Biochemist: The target is a BTB domain-containing protein from Armillaria, with this sequence: MFSLPQDNVGVVDGSDDEHPLVLQGVESADFENILEALVAQQRTATLSQRGWISVLKLTTMWGMHDVRRLAIKELTKLKMPDVDRVVYGKEYAVVDWVISGYWDLANRKNVITTEEVSRLTLPTCRKVWQAQISVSNSQPGGETSSHVLDDMFSSEVDEVYQRGQAFGDEVRSPRPSFIRHVK

The starting minibinder is: MSYREMLRQMAQELQEFIVLAERFIKEAEEELKNSEPEDREEIKKKIEAFEFKLYQLKKELEKVKEKLKR

The two are predicted to dock like this:
Amino acid sequence: MFSLPQDNVGVVDGSDDEHPLVLQGVESADFENILEALVAQQRTATLSQRGWISVLKLTTMWGMHDVRRLAIKELTKLKMPDVDRVVYGKEYAVVDWVISGYWDLANRKNVITTEEVSRLTLPTCRKVWQAQISVSNSQPGGETSSHVLDDMFSSEVDEVYQRGQAFGDEVRSPRPSFIRHVK
Amino acid sequence: MSYREMLRQMAQELQEFIVLAERFIKEAEEELKNSEPEDREEIKKKIEAFEFKLYQLKKELEKVKEKLKR
Repeated sequence: MFSLPQDNVGVVDGSDDEHPLVLQGVESADFENILEALVAQQRTATLSQRGWISVLKLTTMWGMHDVRRLAIKELTKLKMPDVDRVVYGKEYAVVDWVISGYWDLANRKNVITTEEVSRLTLPTCRKVWQAQISVSNSQPGGETSSHVLDDMFSSEVDEVYQRGQAFGDEVRSPRPSFIRHVK
Repeated sequence: MSYREMLRQMAQELQEFIVLAERFIKEAEEELKNSEPEDREEIKKKIEAFEFKLYQLKKELEKVKEKLKR
């Protein structure tokens, strides 16, 4: 049984037939995408990244933990670009995407571009530029990328992890971190 | 913070990272000069990675400078 959160939407009273109800931050395509995902709990949905992000947005907003988990699973299979994983992982409290996104950003050949700054914010980009340089300075057999990234981003990872528990995400011990991805 | 102020800060950060990358290249070149033969290929790869990043940082700095000219 699904219920809408009472306090999270701006609703225009629909008692006037000339003005249909409008949910703030919800487009008609969002409704179509969440309906398809709900049907897909019995079958595999075939949504794009954009469609699954719509589902993730609504299910996070409305506390639909099982469908949220499905959207996260499907988006993880799609292997989103590194910047997308960081941005959406932070926004929707998906800690594994934040970890993997920062890992791939720090280890990719191309530096963060000025165009990417608008999506990541300048303080985050400064850290990523520092990490990209620090990772390139690592010696074979010396300090690994995991320790550089843990030093820079562990508090951010912890904050995202803690928020995810509010959306029904599994408690994990130890908490996910960059150290475990070194293997 | 205004958009132009953000651009000025971005240019400052990029310049600082350019200097850092140039320093690490110089240090890696000294490391290569003093290295054992079995280590040289990895040190050369490190230098190449820094040189590519340096090139990219300079390119991004030029984009910011062009935006500041308006």

Structural biologist: The structures and binding effects we discuss come from a prediction model, so they are plausible estimates rather than measurements.

Biochemist: What happens with serine in place of Ala49, which sits in the binder's second helix and just grazes the target's Ser136?

Structural biologist: The modelled interaction stays about the same. The serine forms a hydrogen bond to Ser136, while binder Glu42 loses contact with target Pro140. A bond between two hydroxyls may gain little when both could pair with water instead. Alanine stays.

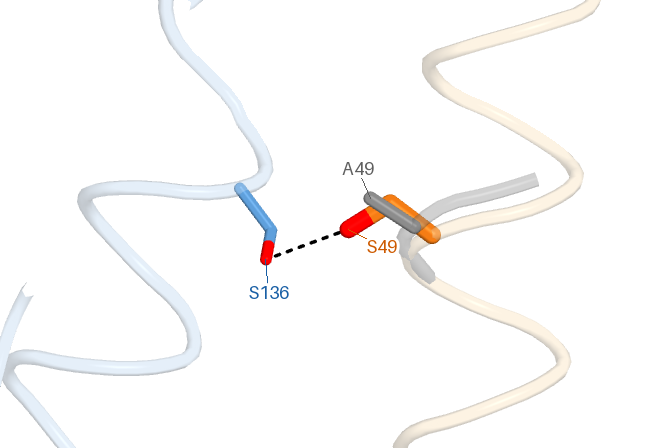
Serine in place of binder Ala49 beside Ser136, with the old side chain gray, the new one orange and target residues blue. Here and below, any dashes link polar atoms that lie close in one sampled model; a bond that most other predictions lack is treated as absent in the text.

Biochemist: In the first helix, Phe24 rests against the target's Ile133 and Asn137. What about tyrosine there?

Structural biologist: There is no real change in the modelled interaction. Tyrosine keeps Ile133 but lets go of Asn137. Elsewhere, binder Glu42 trades target Pro140 for a hydrogen bond to Gln139, and binder Lys46 leaves Ser136. The added hydroxyl finds no target partner, so it seems to offer nothing, and phenylalanine remains.

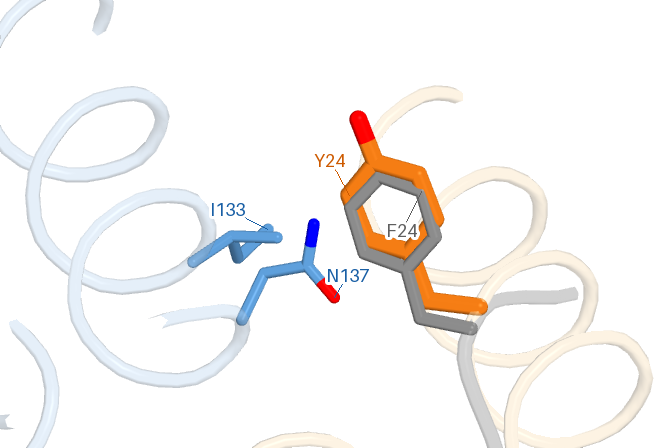
Tyrosine in place of binder Phe24, with target Ile133 and Asn137.

Biochemist: Phe17, in the same helix, touches the target's Arg126, Trp129, Gln130 and Ile133. How does asparagine in its place fare?

Structural biologist: The modelled interaction gets weaker, and the binder adopts a different pose. Asparagine still touches Trp129 and hydrogen bonds to the backbone of target Ile112, but the other contacts of the ring are gone. A small polar side chain probably cannot cover this broad patch, so the mutation is dropped.

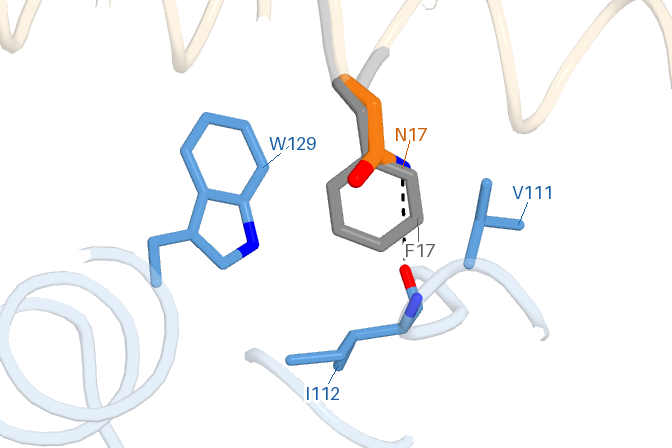
Asparagine in place of binder Phe17, with target Val111, Ile112 and Trp129, and the earlier binder superimposed on the variant's pose.

Biochemist: Leu57, in the second helix, lies against the target's Val111. What does phenylalanine in its place do?

Structural biologist: It makes the modelled interaction much stronger. The ring keeps Val111 and also reaches the target's Trp129 and Ile133, although binder Lys46 slips off Ser136. It likely fills a hydrophobic space that leucine leaves partly empty, shielding more nonpolar surface from water. This variant becomes the best design so far.

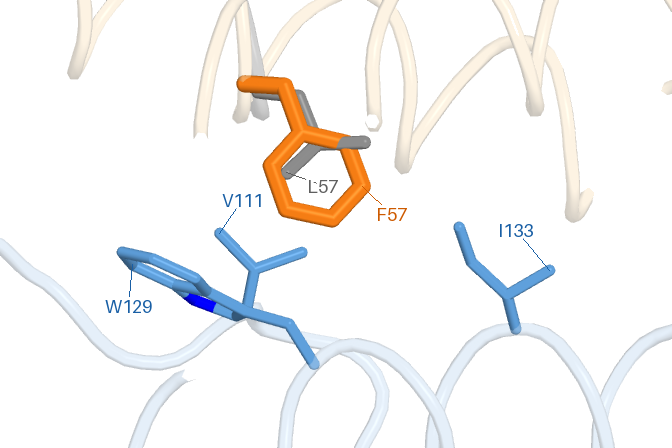
Phenylalanine in place of binder Leu57, with target Val111, Trp129 and Ile133.

Biochemist: Building on that, suppose we have leucine in place of Phe17, whose ring spans target Arg126, Trp129, Gln130 and Ile133?

Structural biologist: The result is a weaker modelled interaction. Leucine holds on to Trp129, Gln130 and Ile133 but misses Arg126. Binder Met10 gains contact with Trp129, while binder Gln9 loses target Leu122. Taken with the asparagine variant, this suggests that the site wants the reach and flat face of a ring, and that being hydrophobic is not enough. Phe17 stays.

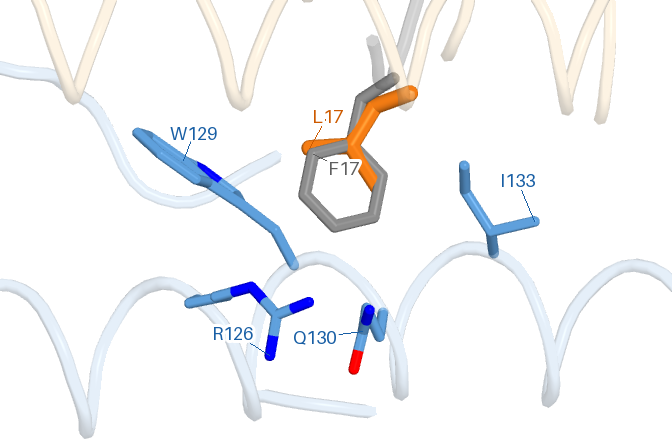
Leucine in place of binder Phe17, with target Arg126, Trp129, Gln130 and Ile133.

Biochemist: And glutamate in place of Lys46, a second-helix residue that leans on the target's Asn137?

Structural biologist: The modelled interaction gets far weaker. The prediction cannot place the binder with confidence, so there are no new contacts to trust. The lysine's modest contact does not explain so large an effect. Reversing the charge may upset the local electrostatics, but that is a guess. Lysine is retained.

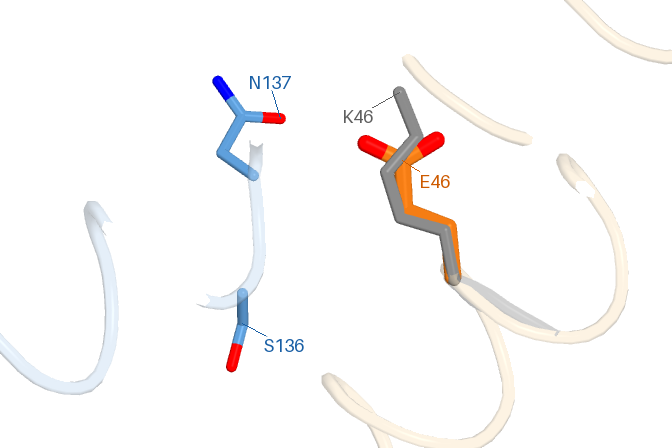
Glutamate in place of binder Lys46, with target Ser136 and Asn137, and the variant superimposed on the earlier design's pose.

Biochemist: Glu13, in the first helix, lies against the target's Arg126 and forms a salt bridge with it. What about aspartate?

Structural biologist: With aspartate the modelled interaction gets stronger. It makes the same contact and the same salt bridge, so the contacts alone do not account for the gain. Perhaps the shorter side chain gives up less freedom when it pairs with the arginine. Asp13 joins Phe57 in the best design so far.

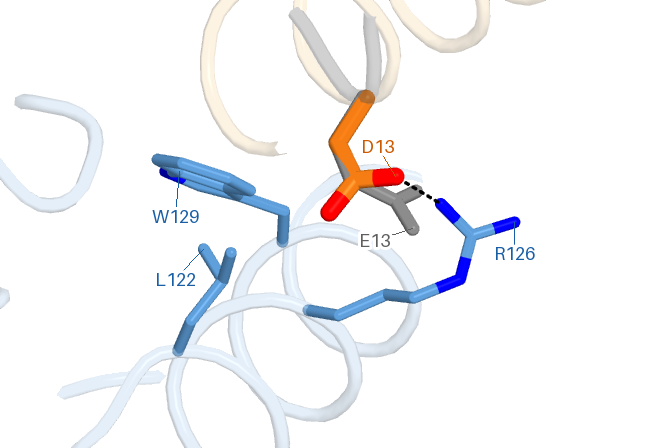
Aspartate in place of binder Glu13, with target Leu122, Arg126 and Trp129.

Biochemist: Lys53, in the second helix, touches the target's Val111, Gln132 and Ser136, and hydrogen bonds to that serine. What happens with leucine there?

Structural biologist: The modelled interaction weakens sharply, and no reliable pose emerges. Lysine has a long hydrocarbon stem for packing and a charged tip for hydrogen bonding. Leucine is shorter, branched and has no polar tip, so it presumably cannot do both jobs. The mutation is not kept.

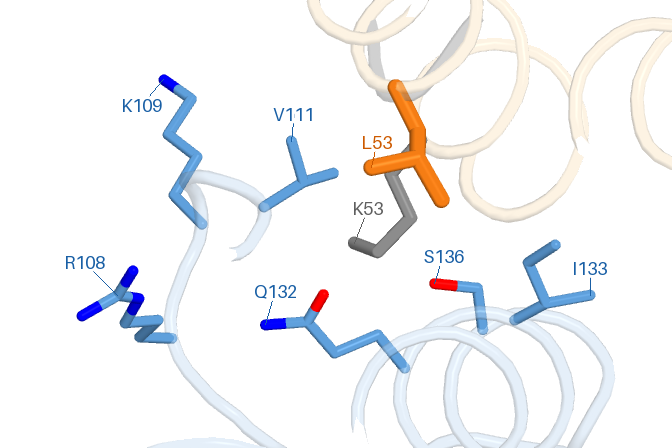
Leucine in place of binder Lys53, with target Arg108, Lys109, Val111, Gln132, Ile133 and Ser136, and the variant superimposed on the earlier design's pose.

Biochemist: One helical turn away, Phe50 contacts the target's Ile133, Ser136 and Asn137. How does leucine do in its place?

Structural biologist: A stronger modelled interaction results. Leucine gives up Ile133 but keeps Ser136 and Asn137. Binder Lys53 no longer packs against Ser136, though it retains that hydrogen bond and adds another to the backbone of target Lys109. The smaller side chain may let its neighbor settle into a better position. The best design so far now carries Leu50 too.

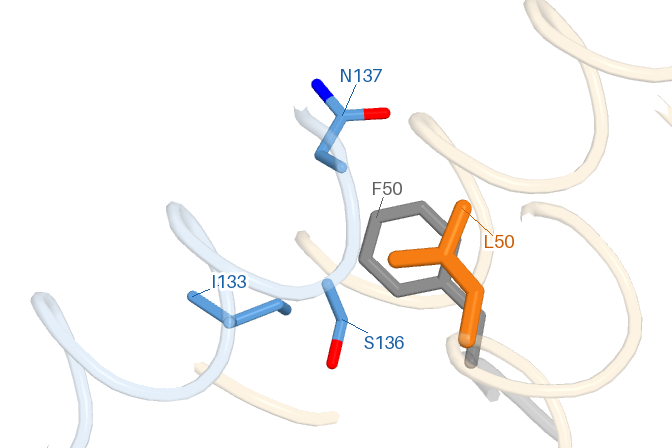
Leucine in place of binder Phe50, with target Ile133, Ser136 and Asn137.

Biochemist: Back in the first helix, Leu20 touches the target's Ile133. What about glutamine in its place?

Structural biologist: The modelled interaction is essentially unchanged. Glutamine still reaches Ile133 and adds a hydrogen bond to target Gln130. That bond may only repay the cost of drawing a polar group out of water. Leucine stays.

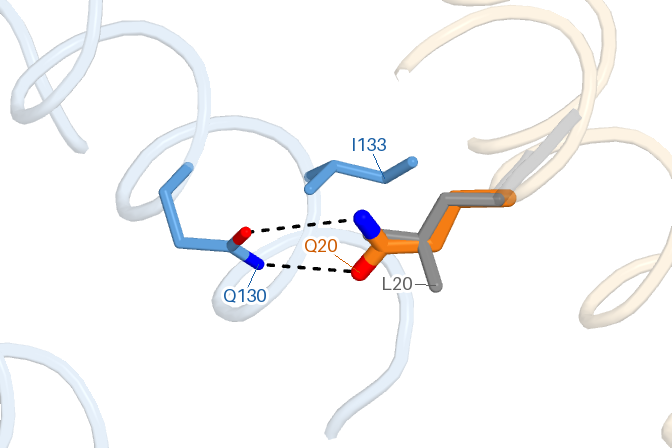
Glutamine in place of binder Leu20, with target Gln130 and Ile133.

Biochemist: And methionine in place of that same Leu20, next to target Ile133?

Structural biologist: Again the modelled interaction holds level. Methionine touches Ile133 just as leucine does. All three side chains supply this contact, which suggests a tolerant position where a medium-sized residue suffices. We keep Leu20.

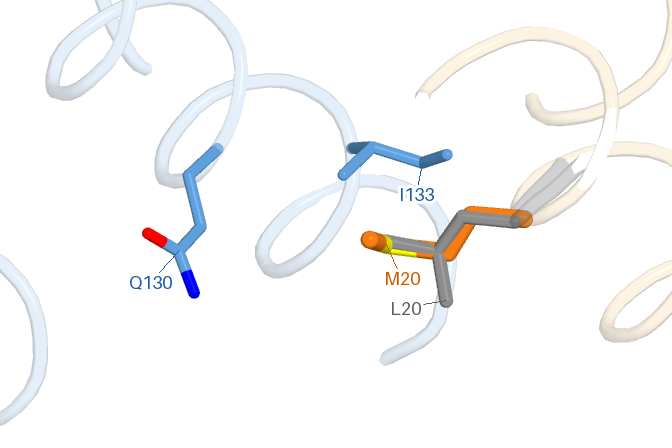
Methionine in place of binder Leu20, with target Gln130 and Ile133.

Biochemist: In the best design so far, Phe57 sits against the target's Val111 and Trp129. What does glutamine do there?

Structural biologist: The modelled interaction becomes much weaker. Glutamine loses both partners and only brushes Ile133. Binder Lys53 leaves target Val111 and the Lys109 backbone, and binder Met10 leaves Leu122. New contacts from binder Met6 to Val117 and Ser118, and from binder Leu7 to Thr114, evidently do not compensate. With leucine also behind phenylalanine here, the site appears to need a large nonpolar group. Phe57 remains.

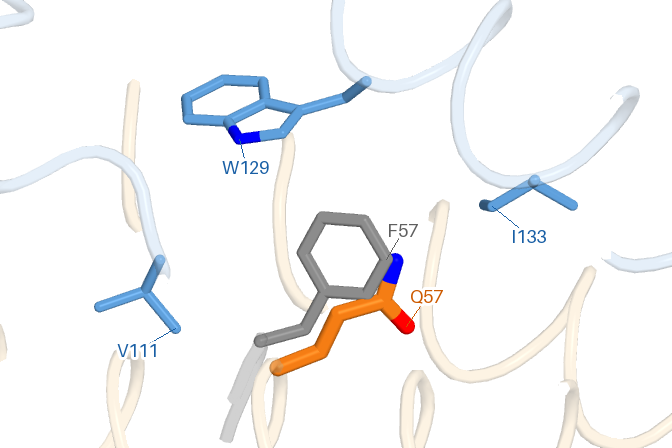
Glutamine in place of binder Phe57, with target Val111, Trp129 and Ile133.

Biochemist: Leu14, in the first helix, also touches the target's Trp129. What about tyrosine in its place?

Structural biologist: It leaves the modelled interaction about where it was. Tyrosine keeps Trp129 and hydrogen bonds to both the side chain and backbone of target Thr114. Binder Gln9 gains a hydrogen bond to Arg126, and binder Asp13 reaches Trp129. However, binder Phe17 loses Arg126, and binder Glu60 stops packing against Thr114. The gains and losses may cancel, and leucine is kept.

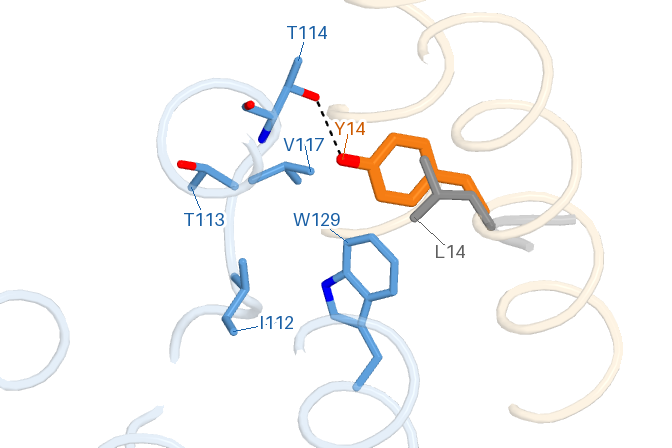
Tyrosine in place of binder Leu14, with target Ile112, Thr113, Thr114, Val117 and Trp129.

Biochemist: How about serine in place of Gln56, which meets the target's Val111 from the second helix?

Structural biologist: The modelled interaction is neither stronger nor weaker. Serine still touches Val111, so the outer part of the glutamine probably contributes little. The mutation is not carried forward.

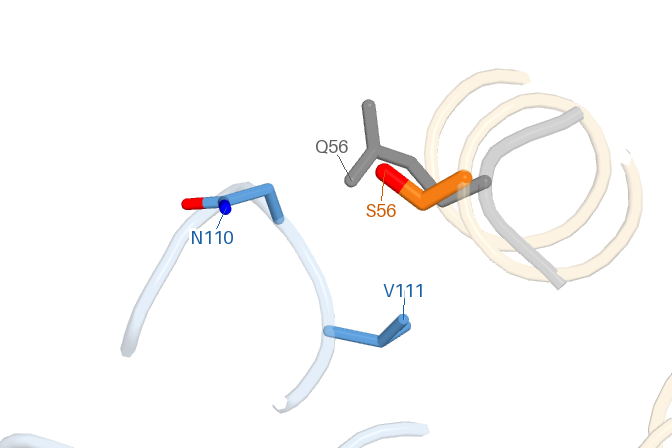
Serine in place of binder Gln56, with target Asn110 and Val111.

Biochemist: Glu42, near the start of that helix, rests on the target's Pro140. What happens with serine there?

Structural biologist: Little changes in the modelled interaction. Serine hardly reaches Pro140, and binder Phe17 loses its contact with target Arg126. The proline contact seems peripheral and dispensable. Glutamate stays.

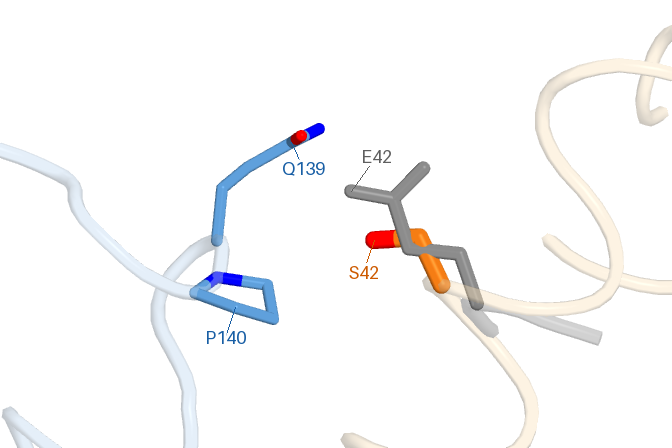
Serine in place of binder Glu42, with target Gln139 and Pro140.

Biochemist: Which design comes out best overall?

Structural biologist: The one with aspartate in place of Glu13, leucine in place of Phe50 and phenylalanine in place of Leu57. Its modelled interaction is far stronger than that of the starting design, and its interface is predicted with confidence. Its sequence is: MSYREMLRQMAQDLQEFIVLAERFIKEAEEELKNSEPEDREEIKKKIEALEFKLYQFKKELEKVKEKLKR

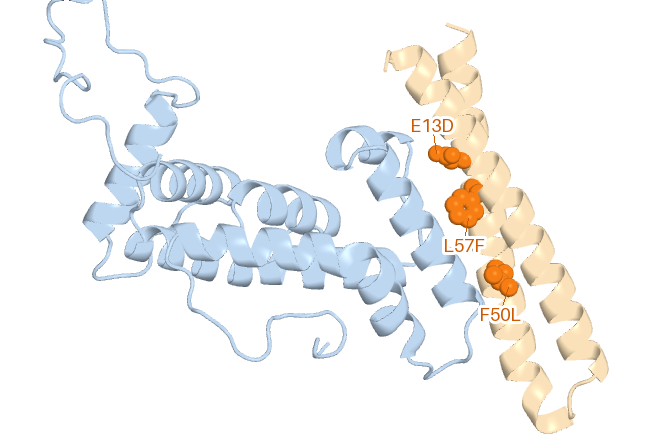
The final complex, with the target pale blue, the binder pale orange and the side chains that differ from the start as orange spheres.

Biochemist: So what does this target want from a binder?

Structural biologist: The predictions favor aromatic rings at binder positions 17 and 57, both against the target's Trp129, with the first also covering Arg126 and Gln130 and the second Val111. Around them, they favor a short acidic residue at 13 to pair with Arg126, leucine over phenylalanine at 50, and lysines at 46 and 53. Binder Lys53 combines packing with hydrogen bonds to Ser136 and the Lys109 backbone.

Binder Met10 and Val64 also pack on target Thr114, Glu60 hydrogen bonds to it, and Lys63 forms a salt bridge with Glu115, but no variant tests their importance. Binder positions 14, 20, 24, 42, 49 and 56 tolerate the mutations tried, and new hydrogen bonds from those positions bring no clear predicted gain. The changes to avoid, on these predictions, are smaller or polar side chains at 17 and 57, a charge reversal at 46, and a purely hydrophobic residue such as leucine at 53.